Client: What is the target, and where does the binder sit?

Consultant: It is a DUF5675 domain-containing protein from a Prevotellaceae bacterium, possibly just one domain of it. The binder, a nanobody, sits against several strands and neighbouring loops.

Client: The target sequence is: MSTLIRLRRTAHLPGGTEGVLFFPAESGQSPMATLEPPASGAHPAIPAGEYPLRLDVVSPRFARSPRRWSAAWGARLPRLMQVPGREGILIHPGNRPADSSGCVLVGRAAGVLRLADSVDTFHRLMHVLHRLPPPLRLRVED

The starting nanobody is: DVQLVESGGGLVQPGGSLRLSCAASESISSKTAMAWYRQGPGEQRELVAVIVSGDDTDYADSVKGRFTISRDNAKNMVYLLMSNLRPEDTAVYYCNRLFGSPWGQGTQVTVSS

Backbone model:
Amino acid sequence: MSTLIRLRRTAHLPGGTEGVLFFPAESGQSPMATLEPPASGAHPAIPAGEYPLRLDVVSPRFARSPRRWSAAWGARLPRLMQVPGREGILIHPGNRPADSSGCVLVGRAAGVLRLADSVDTFHRLMHVLHRLPPPLRLRVED
Amino acid sequence: DVQLVESGGGLVQPGGSLRLSCAASESISSKTAMAWYRQGPGEQRELVAVIVSGDDTDYADSVKGRFTISRDNAKNMVYLLMSNLRPEDTAVYYCNRLFGSPWGQGTQVTVSS
């Protein structure tokens, strides 16, 4: 049995991709807003699909250059596995699509291609993901 | 661009119901996240309900079980059905894209005896 989290992309814009992250109804967790890069470019949004989501992998990038929010979790950030041609795709804080090299940013929607409260939202995300029964999967839907 | 016009507000007694409407000037993609917000006197604007599609909806805890968001893509409409209204629901209600700006004029809902 796996636990499914759903990322619903809601707009594909030249500057980025807006979306909503939905959790299982039994979790009681309200959805979170997301941003990803544009569908094309140097580091585009990842393909739609369903990916294993791991919470137990140390991110080398954030282990070497820690932020307070990443250090709070030992640089073990939610990592999408088996993404074709892409490694190190994470869910993490950020305010604008340019803050992502392919990763999914989480926060509160604060305008066109803008997030606010992304660190607080990220901590809430980590708490809900650790409560959900493993294994976790993320379905990315266009 | 697309203009969104809120309507359906008014004065209603506690326990009453209202249906708010949001009319779009043009077709809005069925994938676009639409939302209702409200702002009470001296309060910050807060998200009340969000809809992406059919079963992909959510609500603020304060309105769960009393408010229902829906959309009719053929008519370019978004609705907020409010039931069992309370004085604390008094606010100006706004419709927008979830990531949207700028804000329209909104529609006033007043719940008072």

What should I know first?

Consultant: All structures here are computed, and the binding outcomes are predictions drawn from them, not measurements. Numbering is sequential along each chain, with no antibody scheme. The nanobody's CDR1 meets target T10 and D142, and its CDR2 meets R6, R8, T10, F22, S30 and P31. CDR3 lies against a largely nonpolar patch around target A33, L35, A109 and L115.

Client: Binder T57, in CDR2, only grazes target F22. Which way does affinity move with T57S?

Consultant: Downward, in the prediction. Serine grazes F22 too, so the contacts don't explain the loss. We keep threonine.

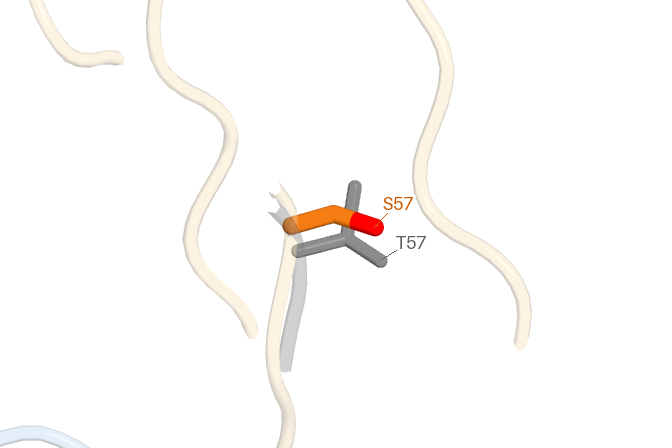
T57S, with no target residue near enough to draw; close-ups show old side chains in gray, new ones in orange and target residues in blue. Throughout, dashed lines are the polar contacts of just the one model drawn; the description keeps to bonds found in a majority of the models.

Client: Binder L98, in CDR3, rests against target A109. Verdict on L98F?

Consultant: Neutral, as modelled. The ring also reaches target V20 and A33, but that extra nonpolar contact apparently isn't enough by itself. Leucine stays.

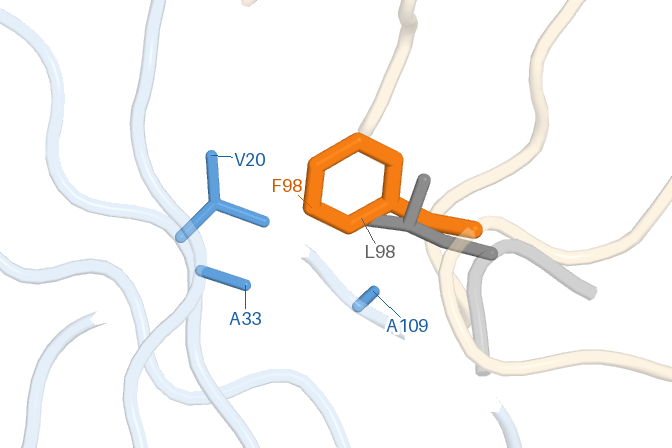
L98F with target V20, A33 and A109.

Client: Binder D56, in CDR2, forms salt bridges with target R6 and R8 and leans on F22. Is D56E affinity-enhancing, affinity-reducing or affinity-neutral?

Consultant: Strongly affinity-reducing, by prediction. Glutamate keeps both salt bridges, but loses the F22 contact and comes close to target E141. Its extra length probably brings like charges together, so aspartate stays.

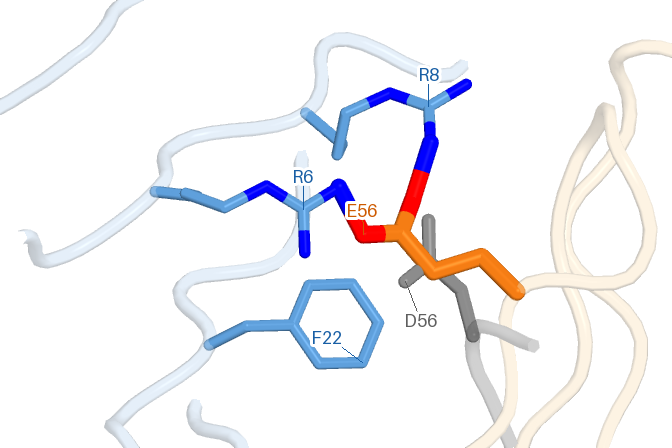
D56E with target R6, R8 and F22.

Client: Back to binder L98 and its contact with target A109. Where does L98Y take affinity?

Consultant: Upward, computationally. Tyrosine covers target V20, A33 and A109, and binder F99 gains a backbone-to-backbone hydrogen bond with target G111. Phenylalanine reaches the same three residues, so the hydroxyl presumably matters, perhaps by settling the loop. This becomes the best design so far.

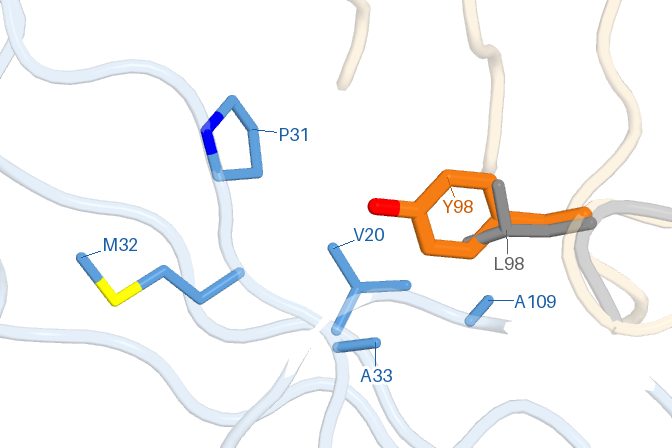
L98Y with target V20, P31, M32, A33 and A109.

Client: Binder S101, in CDR3, has no lasting contact with the target. What is the verdict on adding S101G?

Consultant: Beneficial, the prediction says. Glycine has no lasting contact either, so any explanation is indirect: its backbone freedom may help CDR3 adopt a suitable shape. The best design so far is now L98Y/S101G.

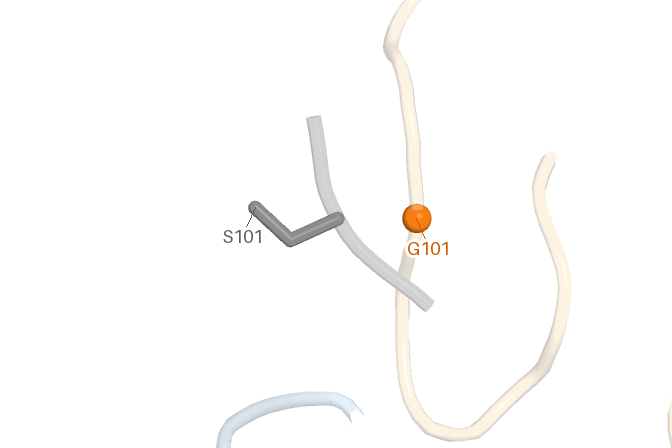
S101G, with no target residue close enough to draw.

Client: Binder D58, in CDR2, hydrogen-bonds to target S30 and sits against S30 and P31. How would you categorise D58G?

Consultant: Affinity-enhancing, as modelled. Glycine merely brushes P31, but two hydrogen bonds appear: from the backbone of binder Y59 to target S30, and from binder framework residue K64 to the backbone of target G28. Removing the side chain likely lets this target loop approach more closely. D58G/L98Y/S101G is the best design so far.

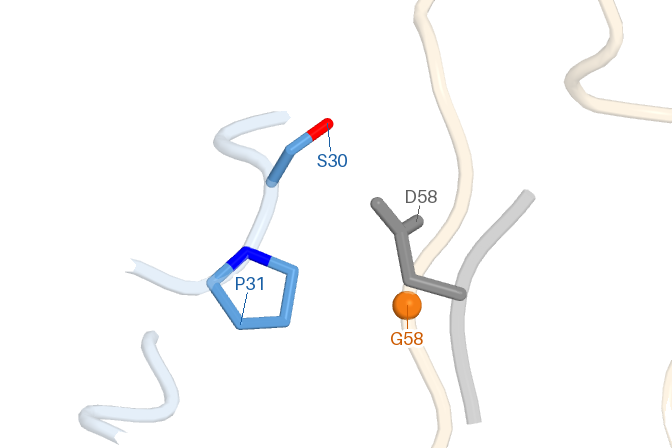
D58G with target S30 and P31.

Client: Binder Y98 covers target V20, A33 and A109. Which direction does affinity take with Y98V?

Consultant: The prediction points downward. Valine hardly reaches A109. Binder S53 gains a hydrogen bond to target R8, but those to target G28, S30 and G111 disappear. A short side chain here seems to unsettle distant contacts too, so tyrosine stays.

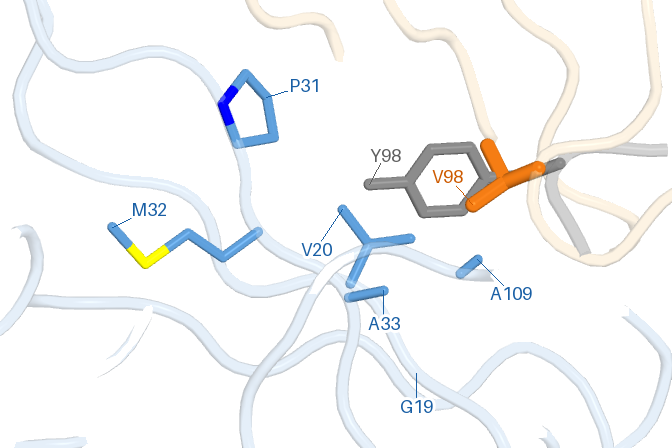
Y98V with target G19, V20, P31, M32, A33 and A109.

Client: Binder D56 pairs with target R6 and R8, beside F22. Your verdict on D56K?

Consultant: Predicted to be detrimental. Lysine keeps the F22 contact but loses both salt bridges. Binder V52 shifts from target T10 to V20, and the backbone of binder S53 hydrogen-bonds to R8. That evidently can't make up for a positive charge replacing the arginines' partner. We retain aspartate.

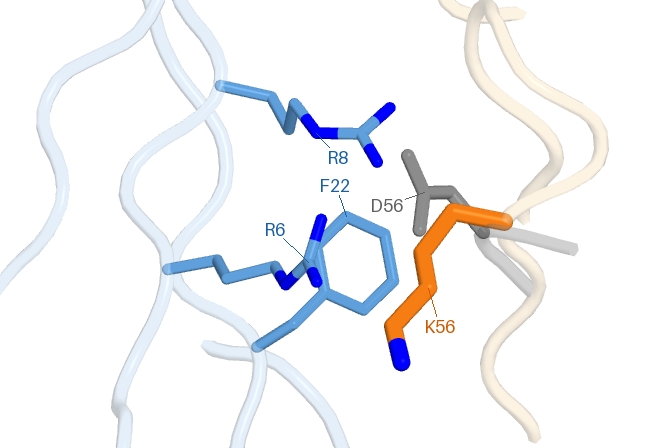
D56K with target R6, R8 and F22.

Client: Binder G58 just brushes target P31. Which category does G58A fall into?

Consultant: Affinity-reducing, in the model. Alanine sits more firmly on P31, but binder Y59 and K64 lose their hydrogen bonds to target S30 and G28. Those bonds are also absent with aspartate, suggesting that even a methyl group gets in the way. Glycine stays.

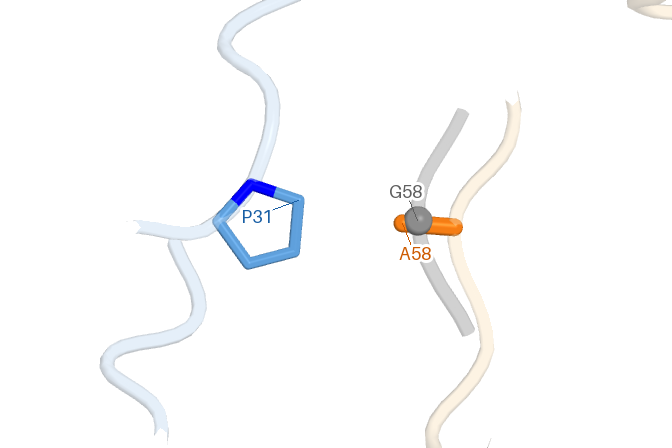
G58A with target P31.

Client: Again, binder Y98 lies across target V20, A33 and A109. How does affinity move with Y98T?

Consultant: Sharply downward, by prediction. Threonine makes only glancing contact with A109. It is short like valine and more polar, which probably suits this nonpolar patch even less. We keep tyrosine.

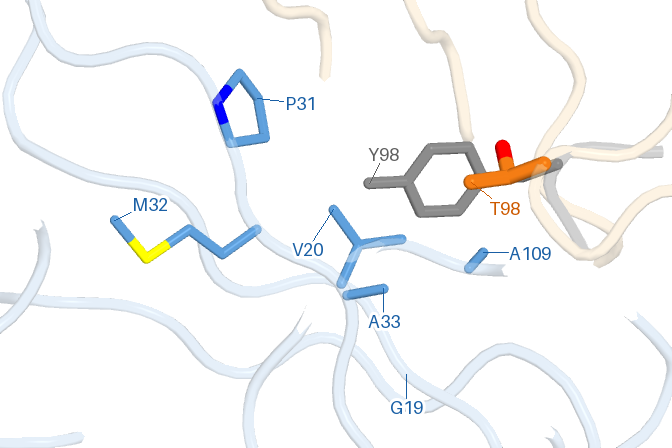
Y98T with target G19, V20, P31, M32, A33 and A109.

Client: The binder's own A33, in CDR1, touches target T10. Verdict on A33V?

Consultant: Highly detrimental, as computed. Valine keeps T10 and adds target V20, but binder F99 loses its contacts with target L35 and L115 and its hydrogen bond to G111. The added bulk may lever CDR3 out of place, so alanine stays.

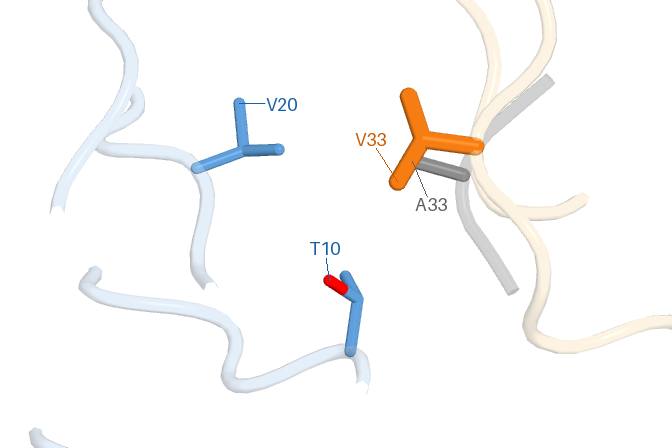
Binder A33V with target T10 and V20.

Client: Returning to binder D56, with its salt bridges to target R6 and R8 and its F22 contact, how do you classify D56W?

Consultant: As affinity-reducing, on the prediction. Tryptophan lies against target R6, R8, F22 and E141 but cannot form salt bridges. Broader contact seems a poor substitute for well-placed charge, and aspartate remains.

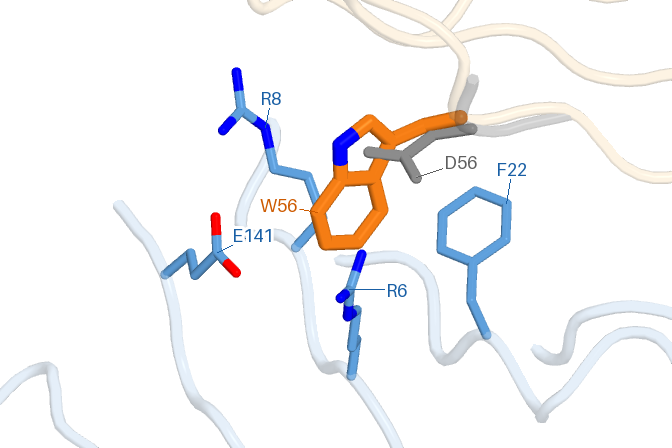
D56W with target R6, R8, F22 and E141.

Client: From that same binder D56, paired with both target arginines, which way does D56V move affinity?

Consultant: Far downward, in the model. Valine touches only target F22. New hydrogen bonds from binder S53 to target R8 and binder D61 to target S30 apparently don't repay the lost salt bridges. Aspartate stays, though the contacts don't fully explain why valine fares worse than lysine.

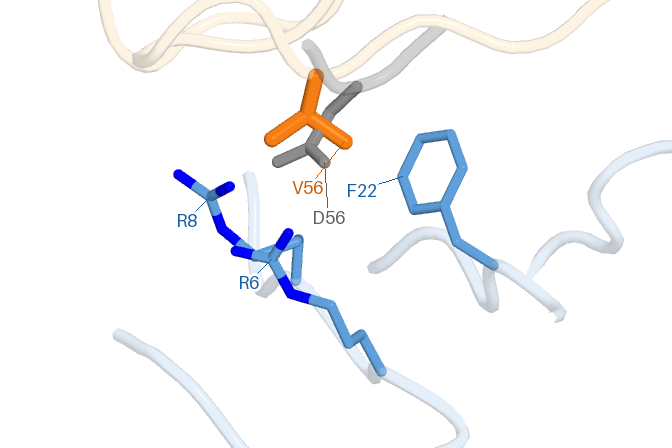
D56V with target R6, R8 and F22.

Client: Binder Y98 still spans target V20, A33 and A109. What is your verdict on Y98D?

Consultant: Severely detrimental, by prediction. The variant has no reliable modelled placement on the target, so I can't describe its contacts. Burying a short, charged side chain against nonpolar residues is plausibly costly. Tyrosine stays.

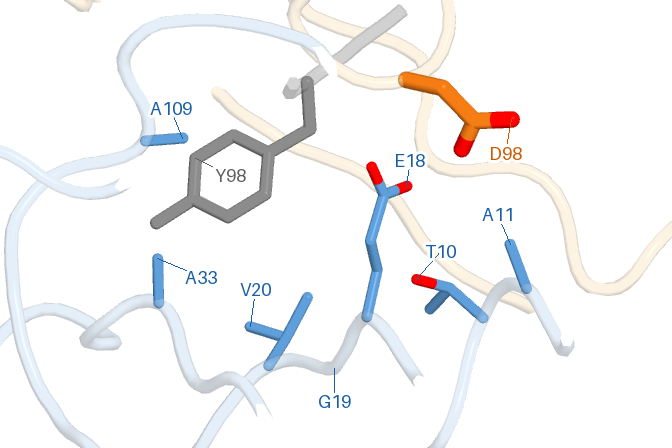
Y98D laid onto the earlier design's pose, with target T10, A11, E18, G19, V20, A33 and A109.

Client: Binder Y59, in CDR2, hydrogen-bonds through its backbone to target S30. Does Y59D enhance affinity, reduce it or leave it alone?

Consultant: It is predicted to be affinity-neutral. The backbone bond survives, while binder V52 gains contact with target V20 and binder D61 hydrogen-bonds to S30. The side chain probably matters little because the backbone does the work. The mutation isn't carried forward.

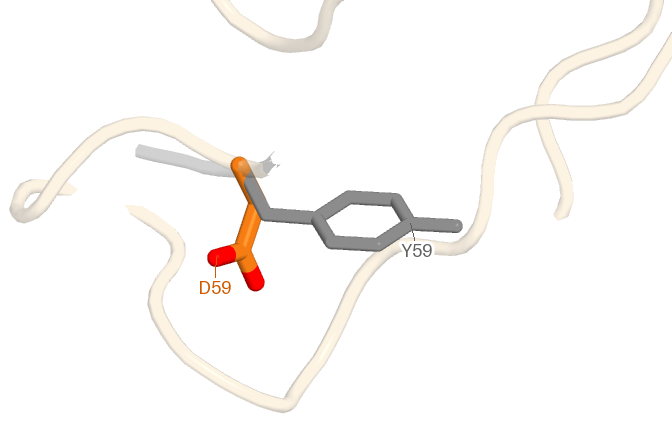
Y59D, with no target residue near enough to draw.

Client: Binder F99, in CDR3, nestles among target E18, A33, L35, A109, G111 and L115, with backbone hydrogen bonds to G111 and V112. Where does affinity go with F99K?

Consultant: Steeply downward, the model predicts. Lysine only rests against target V112. The contact with target T10 made by binder A33 goes, as do the hydrogen bonds to target S30 and G28. Binder S53 and K64 instead bond to target R8 and the backbone of target A25. The ring likely anchors the whole interface in a pocket unsuited to a flexible, charged chain. Phenylalanine stays.

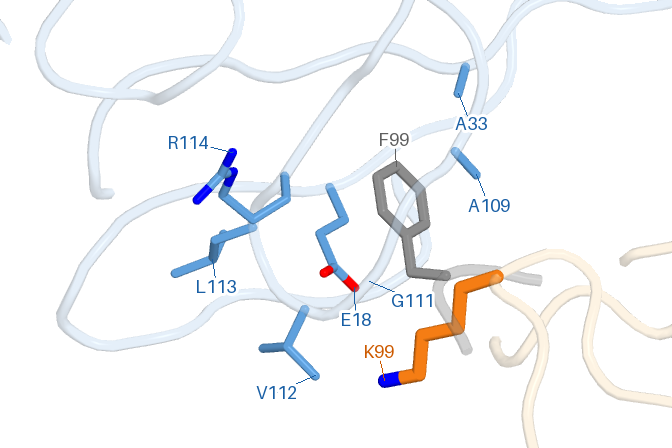
F99K with target E18, A33, A109, G111, V112, L113 and R114.

Client: Binder R97, in CDR3, lightly touches target V112. Verdict on R97H?

Consultant: Neutral, as predicted. Histidine makes no persistent target contact, suggesting that arginine's light touch contributes little. The mutation isn't adopted.

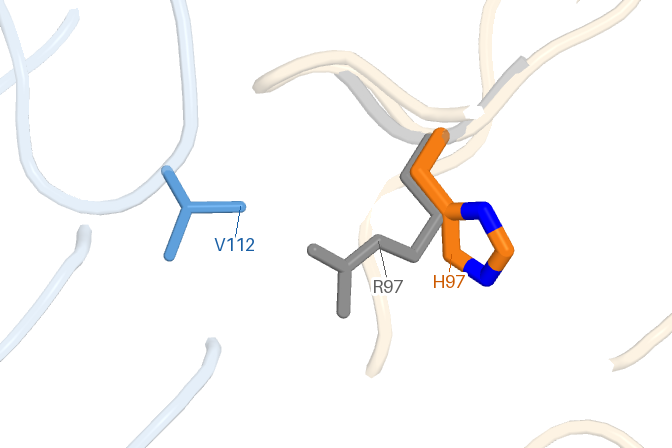
R97H with target V112.

Client: Which design is best overall?

Consultant: D58G/L98Y/S101G, predicted to bind far better than the start, with a confidently modelled interface. Its sequence is: DVQLVESGGGLVQPGGSLRLSCAASESISSKTAMAWYRQGPGEQRELVAVIVSGDDTGYADSVKGRFTISRDNAKNMVYLLMSNLRPEDTAVYYCNRYFGGPWGQGTQVTVSS

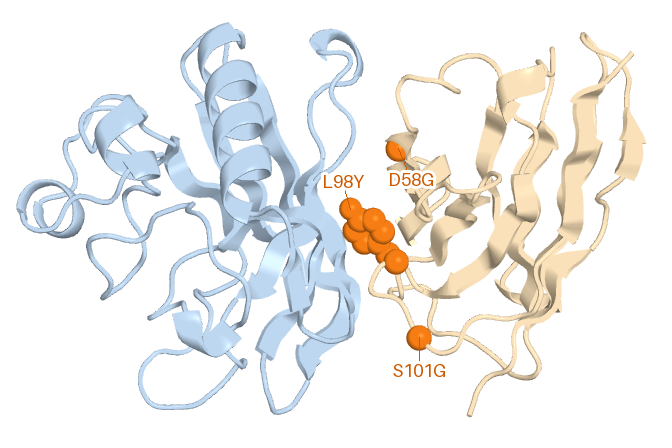
The final complex, with the target in pale blue, the binder in pale orange and side chains that differ from the start as orange spheres.

Client: So what does this target want from a binder?

Consultant: The predictions favor two aromatic residues in CDR3. Binder F99 fills the pocket around target L35, A109 and L115 while bonding to the backbone of G111 and V112, and binder Y98 covers target V20, A33 and A109. In CDR2, they favor aspartate at 56, whose length and charge appear to suit target R6 and R8; every replacement tried fares worse.

They also favor leaving room. Alanine at binder 33 seems to keep F99 seated, and glycine at 58 appears to let binder Y59 and K64 reach the target's G28–S30 loop. Glycine at 101 helps without steady contact, while 59 and 97 tolerate the replacements tried. Binder K31, against target D142, and V52, against target R8, T10 and F22, complete the interface but are untested.

On these predictions, avoid short or charged side chains at binder 98, lysine at 99, serine at 57 and added bulk at 33 or 58. Extra contact at one position can cost more elsewhere.